A nanobody against a Desulfovibrio protein, replacement by replacement

The target, a putative DNA-binding protein from Desulfovibrio sp. DV: MPSPMETVTIPDRLHFPGLLVVRMEDASMEPVIRRHAFVGIDRRRTTLASGELYALDIVPEGLVLIRVMVDTENRRYVLQSENGQPPRHYPFAAPGLTSLGRVVWVIQEL

The starting nanobody: QVQLVESGGGLVQAGGSLRLSCAASGLTFSSSTTGWFRQAPGKEREFVAAIGLGGDIVYADSVKGRFTISRDNSKNTQYLQMNSLKPEDTAVYYCAAQDYRGSIGSRGLRYWGQGTQVTVSS

Co-folded model of the target and the binder:
């Protein structure tokens, strides 16, 4: 049985062409993004800027939300969760990483 | 409703070939991460091959050079061509897929078929 679709109403200024809204299903970005938060992703902004939050497809893991640092000296991305786990290193040349877009807002309960 | 239905499994001698198919409904493979996993009795499920959202193909080291993953978008079907099969390839093979609607942070791919048995005899 499929789960019912969950919806969220947002202020008009948070809606734009290319918006993707997803639910955060784990605690990897707590306390910055809490489990079950609604997360707005701007699919028009896929270029990875250092220090920002992105939704990524990482094969074969699937979809992740993570902070990206661009380490040009070592030719890699450094992917940082907010929950104290050590950073992950992803070489620029390695296949299997696709940026879905930048996180631009979060709606969450406290 | 997402459904993934595998076919093409069976019994084959070592060194032989099989082609697995997975047809999908309720989900469009061309806009999804799709792949194959396998599980032998008493072992954890392991990654075999996948095609990511950007079109990149990734293989497990144990199958590189022997297996080829592909998709036919007109049939909403993915395939796993398995060549030079070995007894250690014996497992239930699962089709799996994830689109990006709904949820982030789940481990592994969200949608799974029921699996097809592949048995490689000596």
């Amino acid at each position: 049985m499929p789960s019912p679709m969950e919806t969220v109403t947002i202020p008009d200024r948070l809606h734009f062409p290319g918006l993707l809204v997803v639910r955060m299903e784990d605690a990897s970005m707590e306390p910055v993004i809490r489990r079950h938060a609604f997360v707005g992703i701007d699919r028009r902004r896929t270029t990875l800027a250092s220090g920002e939050l992105y939704a990524l497809d990482i094969v074969p893991e699937g979809l992740v939300l993570i902070r990206v640092m661009v380490d040009t000296e070592n030719r890699r991305y450094v992917l940082q969760s907010e929950n104290g786990q050590p950073p992950r290193h992803y070489p620029f040349a390695a296949p299997g990483l696709t940026s879905l877009g930048r996180v631009v807002w979060v709606i969450q309960e406290l | 409703q997402v459904q993934l239905v595998e076919s093409g499994g069976g019994l084959v001698q070592a060194g032989g070939s099989l082609r697995l198919s997975c047809a999908a409904s309720g989900l469009t493979f061309s806009s999804s991460t799709t792949g194959w996993f396998r599980q032998a009795p008493g072992k954890e499920r392991e990654f075999v091959a996948a095609i990511g959202l950007g079109g990149d193909i990734v293989y497990a080291d144990s199958v590189k050079g022997r297996f080829t993953i592909s998709r036919d978008n007109s049939k909403n079907t993915q395939y796993l061509q398995m060549n030079s099969l070995k007894p250690e390839d014996t497992a239930v093979y699962y089709c799996a897929a994830q689109d990006y609607r709904g949820s982030i942070g789940s481990r592994g791919l969200r949608y799974w078929g029921q699996g097809t048995q592949v048995t490689v005899s000596s």

The site combined target strands carrying D57, L63, T98 and L100 with loops carrying V59, P60, P95 and G96. From the binder's CDR1, T33 hydrogen-bonded to target D57. In CDR2, the backbones of L53 and G54 bonded to target D57 and T98, while D56 and V58 met the loops. Framework residue F47 rested on target P60, and Y100 in CDR3 lay against target L63 and L100. Numbering runs sequentially along each chain, with no antibody scheme.

All structures and binding effects here were predicted by computer, and none was measured in a laboratory. Each variant was made from the working design, the best so far, and compared with it.

The first variant paired S103G with I104P in CDR3, and predicted binding was about unchanged. Binder S103 had only grazed target V22, and I104 had no lasting partner. The binder repositioned, with glycine near target R23, E25 and L63. Proline settled against target V22, M24, L63, V64 and L65 and made a backbone hydrogen bond with E25. The added contact brought no net gain, so the starting design stayed.

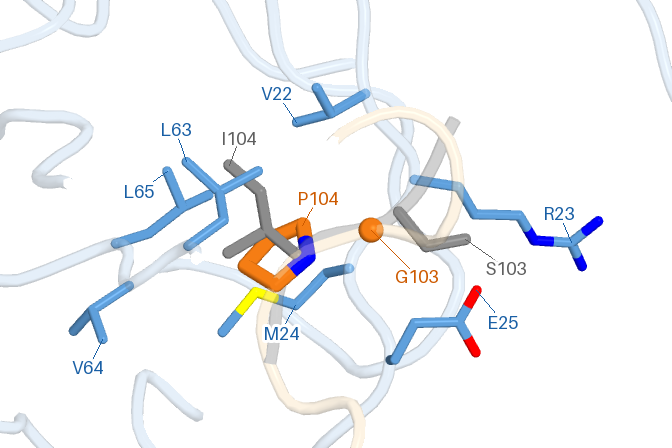
S103G and I104P near target V22, M24, E25 and L63, with old side chains in gray, new ones in orange and target residues in blue. The close-ups each come from a single predicted structure, whose polar contacts are dashed; only those that persist from model to model count as bonds in the text.

D56L, in CDR2, appeared to impair predicted binding severely. The binder's aspartate had rested against target P95 and hydrogen-bonded to the backbone of G96. With leucine, the model could not place the binder reliably. Leucine is similar in size but its side chain cannot hydrogen-bond, which suggests that this loop needs a polar partner.

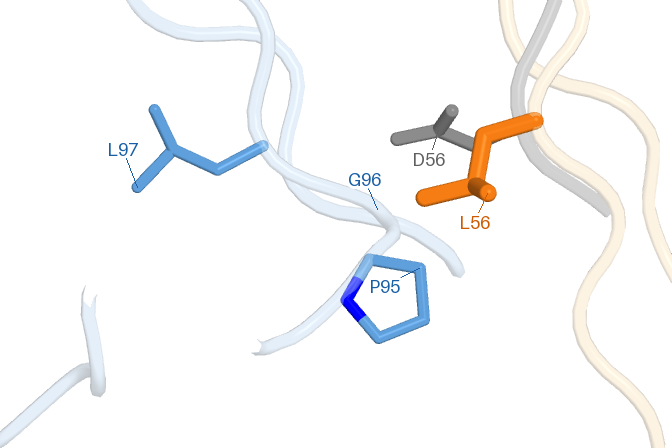
D56L laid onto the earlier design's pose, beside target P95, G96 and L97.

Where L53R and I104R were made together, predicted affinity fell steeply. Binder L53 had lain against target D57 and L100, its backbone bonded to D57, while I104 had been free. No dependable complex emerged. Long, charged arginines may be hard to fit beside these partly nonpolar surfaces, but neither replacement could be blamed alone.

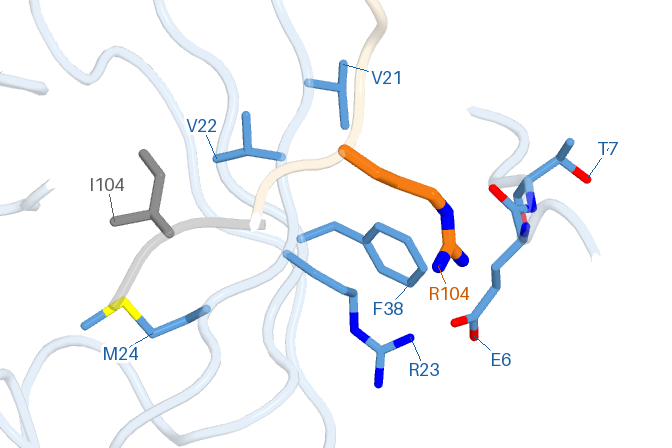
I104R laid onto the earlier design's pose, near target V21, V22, R23 and F38.

For the binder carrying T33R and G54Y, modelled association was strongly disfavored. The small T33 had bonded to target D57, and the backbone of G54 to target T98. The binder's placement became uncertain. Both replacements added bulk where the chains came close, so crowding is plausible, though the responsible position was unclear.

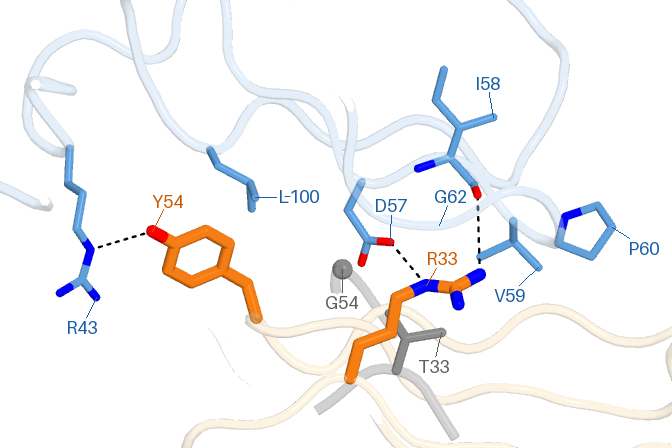
T33R and G54Y, with target R43, D57, V59, P60 and L100.

S103L with R107S was a predicted improvement on the working design. At binder position 103, light contact with target V22 gave way to light contact with L20 and V21, a nonpolar patch that would suit leucine. At 107, arginine had brushed target E61, and serine brushed E25. Elsewhere, binder R110 gained a hydrogen bond to the backbone of target P60, so the benefit may have been indirect. Both replacements were carried forward.

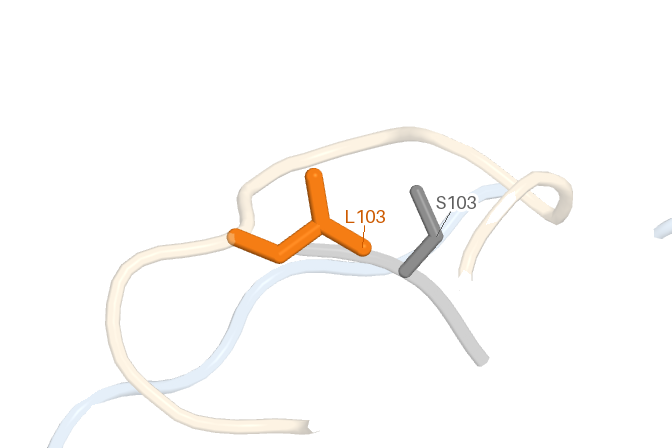
S103L, with the old binder laid onto the new pose and no target residue close enough to draw.

L103V appeared to weaken binding in the model. Where leucine had skimmed target L20 and V21, valine pressed against E6, T7, V21 and F38, and the binder shifted. Binder I104 gained contact with target V22 and L63 and a backbone bond with R23, but R110 lost its bond to target P60. The shorter, branched side chain may have favored a loop arrangement that cost more than it gained. Leucine stayed.

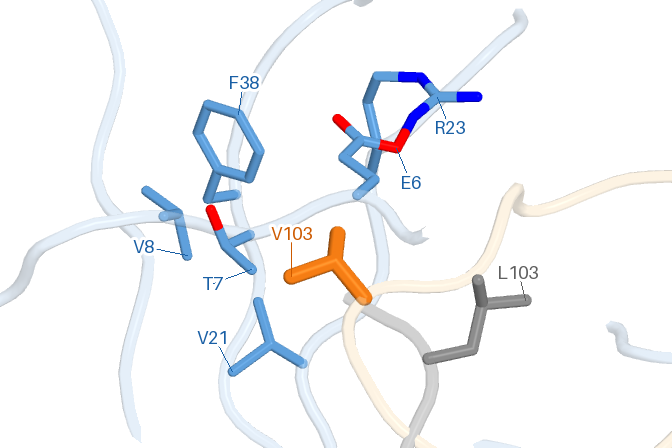
L103V near target E6, T7, V21 and F38, with the old binder laid onto the new pose.

With G52R in CDR2, predicted affinity dropped sharply. The binder's glycine had sat just within reach of target V59, and the arginine variant had no trustworthy placement. Having no side chain, glycine can occupy tight spaces, and arginine probably needed far more room than this one offered.

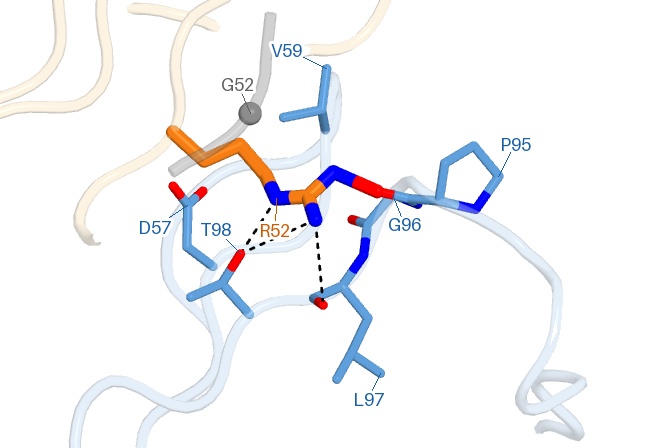
G52R among target D57, V59, P95, G96 and T98.

For the binder carrying G52A, predicted association was favored over the working design. Alanine kept the light touch on target V59 and added one on G96. Its methyl group may have filled a small gap or steadied the CDR2 backbone, although such faint contacts cannot settle which. G52A joined the working design.

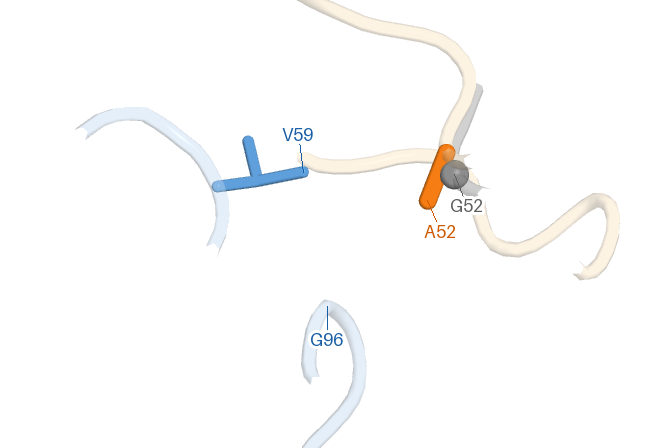
G52A beside target V59 and G96.

I104W with L109W was a predicted regression. By now, binder I104 lay against target M5 and V21 and shared a backbone hydrogen bond with V21. Tryptophan traded these for F38. At 109, slight contact with target V22 and L63 became a bond to the backbone of P60. Binder R110 left target P60 for P2 and S3, F37 also lost P60, and Y100 lost its bond to the backbone of target L63. The large rings seem to have disturbed established contacts, and both were dropped.

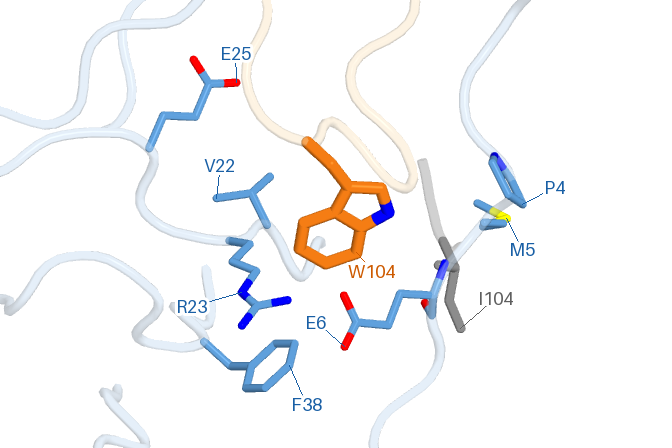
I104W near target M5, V22 and F38, with the old binder laid onto the new pose.

A52G with S107G appeared to damage predicted binding badly. Position 52 exchanged its light contact with target G96 for one with D57, keeping V59, while 107 had no stable partner before or after. The binder moved. Its L53 and G54 regained backbone bonds to target D57 and T98, and I104 met target V22, but F37 and R110 lost target P60 and Y100 lost its bond to L63. Undoing the helpful alanine probably contributed, and another glycine may have loosened CDR3.

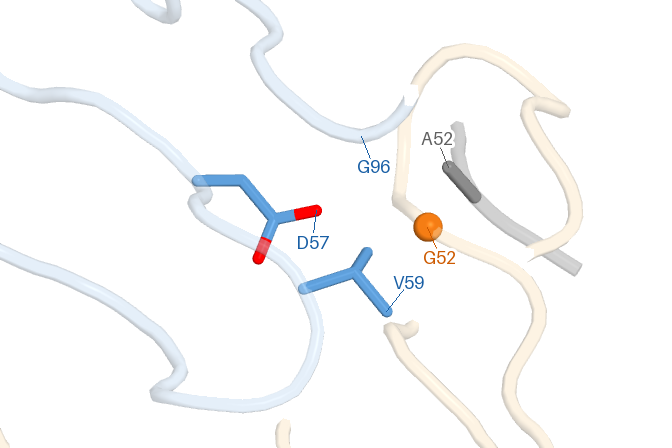
A52G beside target D57, V59 and G96.

Where T33R and I104L were combined, computed affinity slipped. Binder R33 turned the threonine's hydrogen bond with target D57 into a salt bridge and also leaned on V59. Binder L104 lay against target E6, V21 and F38, without isoleucine's M5 contact or backbone bond to V21. Binder D56 lost its bond to target G96 too. Arginine could evidently fit at 33, but the charge pair did not seem to repay the combined losses.

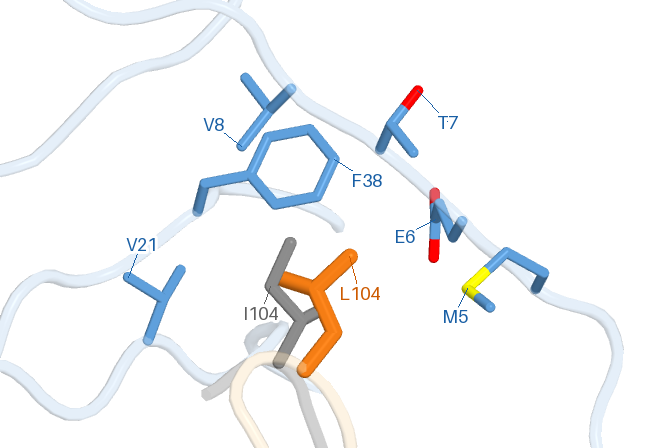
I104L near target M5, E6, V21 and F38.

For the binder carrying G102L and G105P, modelled association was disfavored relative to the working design. Leucine at 102 only skimmed target L20, as glycine had. Binder G105 had made a backbone hydrogen bond with target V21, whereas proline rested against E6. Proline has no backbone NH and restricts the chain's shape, either of which might explain the lost bond, though the leucine may have shared in the cost.

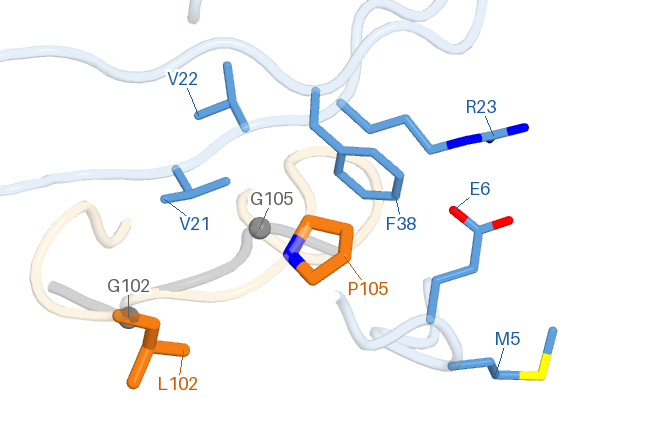
G102L and G105P, with target M5, E6, V21 and V22.

S106K brought essentially no predicted change. The binder's serine had no persistent partner, and lysine reached only the fringes of target R23, E25 and L63. It formed no salt bridge with E25, consistent with an exposed position where a flexible charge matters little. The working design kept serine.

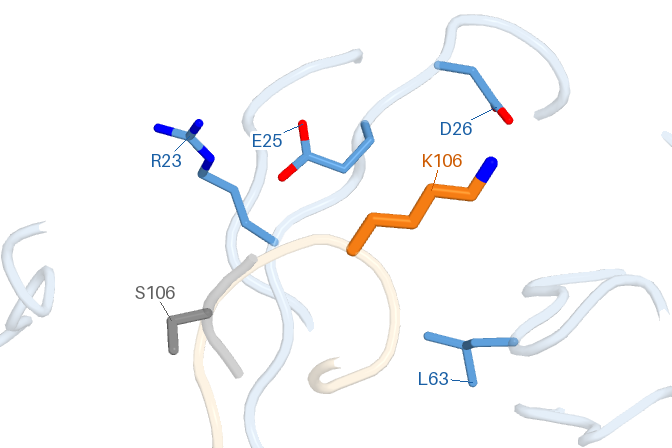
S106K near target R23, E25 and L63, with the old binder laid onto the new pose.

Y100V with G105S appeared to reduce predicted binding greatly. Binder Y100 had lain against target D57, L63 and L100, hydrogen-bonded to D57 and the backbone of L63, and bonded through its own backbone to R43. Valine retained only target L100. Serine at 105 bonded to target E25 in place of glycine's backbone bond with V21, and binder I104 and S106 gained bonds to the backbone of target R23. These apparently could not offset what was lost.

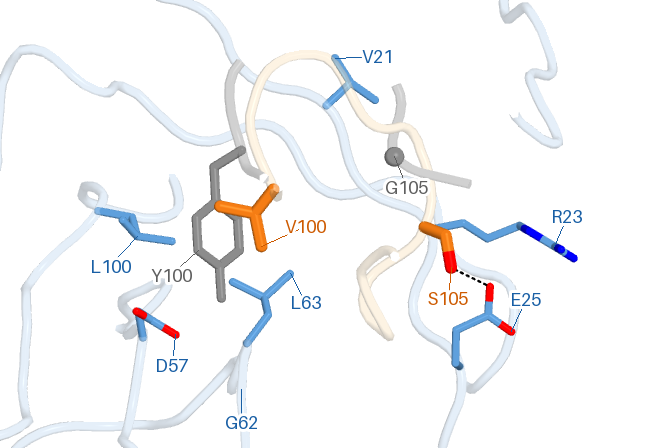
Y100V and G105S, with target V21, R23, E25, D57, L63 and L100.

Where Y100I was made alone, predicted affinity plunged. Isoleucine lay against target L20 and L100 but made none of tyrosine's hydrogen bonds. The binder shifted, bringing its Y111 against target P2. This isolated the importance of position 100: as with valine, a nonpolar side chain seemed no substitute for a ring with a hydroxyl at its tip.

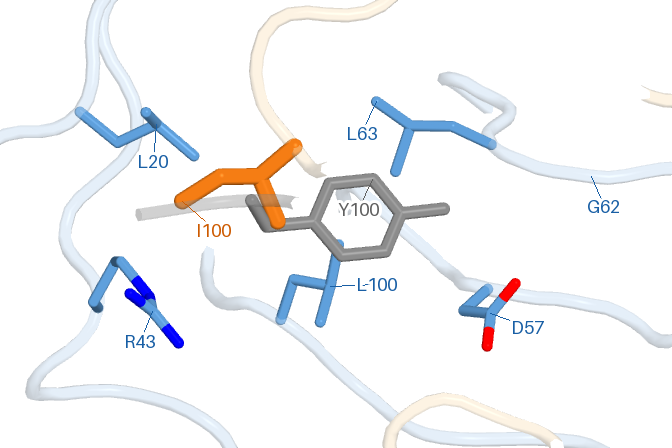
Y100I among target L20, R43, D57, L63 and L100.

For the binder carrying A52H, computed association was far less favorable. Alanine had fitted lightly against target V59 and G96, while histidine left the model without a credible complex. Together with the arginine result, this suggested room for a methyl group but not for a large side chain.

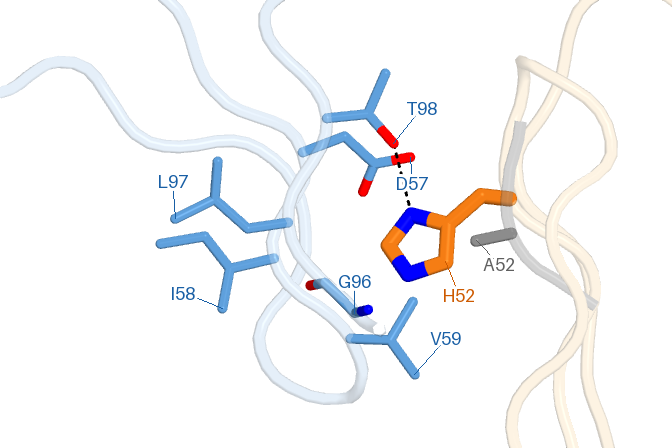
A52H among target D57, V59, G96 and T98.

R101S with I104P was a predicted improvement. Binder R101 had no consistent partner, and serine came lightly against target R43. Proline gave up isoleucine's contacts with target M5 and V21, including the backbone bond, and just reached T7. As the binder shifted, its T33 nestled against target D57 and L53 withdrew from that residue. The contacts alone did not explain the gain. Removing a positive charge near target R43 or stiffening CDR3 might have helped, but the replacements were not separated. Both were kept.

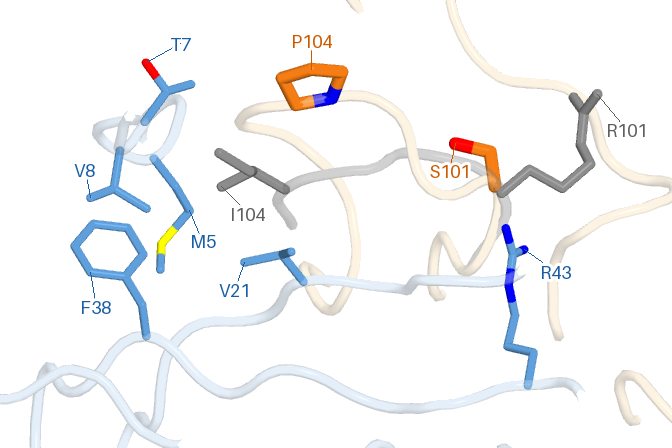
R101S and I104P, with target M5, T7, V21 and R43.

That variant was the best overall. Carrying G52A, R101S, S103L, I104P and R107S, it had a confidently modelled interface and was predicted to bind far better than the starting nanobody.

The final design: QVQLVESGGGLVQAGGSLRLSCAASGLTFSSSTTGWFRQAPGKEREFVAAIALGGDIVYADSVKGRFTISRDNSKNTQYLQMNSLKPEDTAVYYCAAQDYSGLPGSSGLRYWGQGTQVTVSS

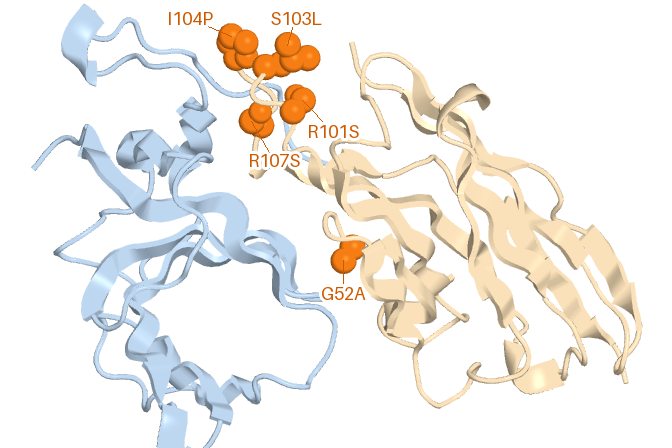
The final complex, with the target in pale blue, the binder in pale orange and side chains that differ from the start as orange spheres.

The predictions favor a binder that grips the target from D57 to L63. Tyrosine at binder position 100 is central, supplying a ring for target L63 and L100 and hydrogen bonds to D57, R43 and the L63 backbone. A small hydrogen-bonding residue at 33 also serves target D57. The nonpolar binder residues F37, F47 and V58 cover target V59 and P60, while Q98 meets G62, L109 meets M5, and R110 bonds to the backbone of P60 and E61. Beside target P95 and G96, the predictions favor aspartate at 56 and alanine at 52.

Within CDR3, they prefer leucine to valine at 103, and support S101 with P104, and L103 with S107, as pairs. They argue against bulk at 52, leucine at 56 and aliphatic replacements at 100. They also warn against chasing new contacts from CDR3 at the expense of those to target P60 and L63, a trade that repeatedly accompanied weaker predicted binding.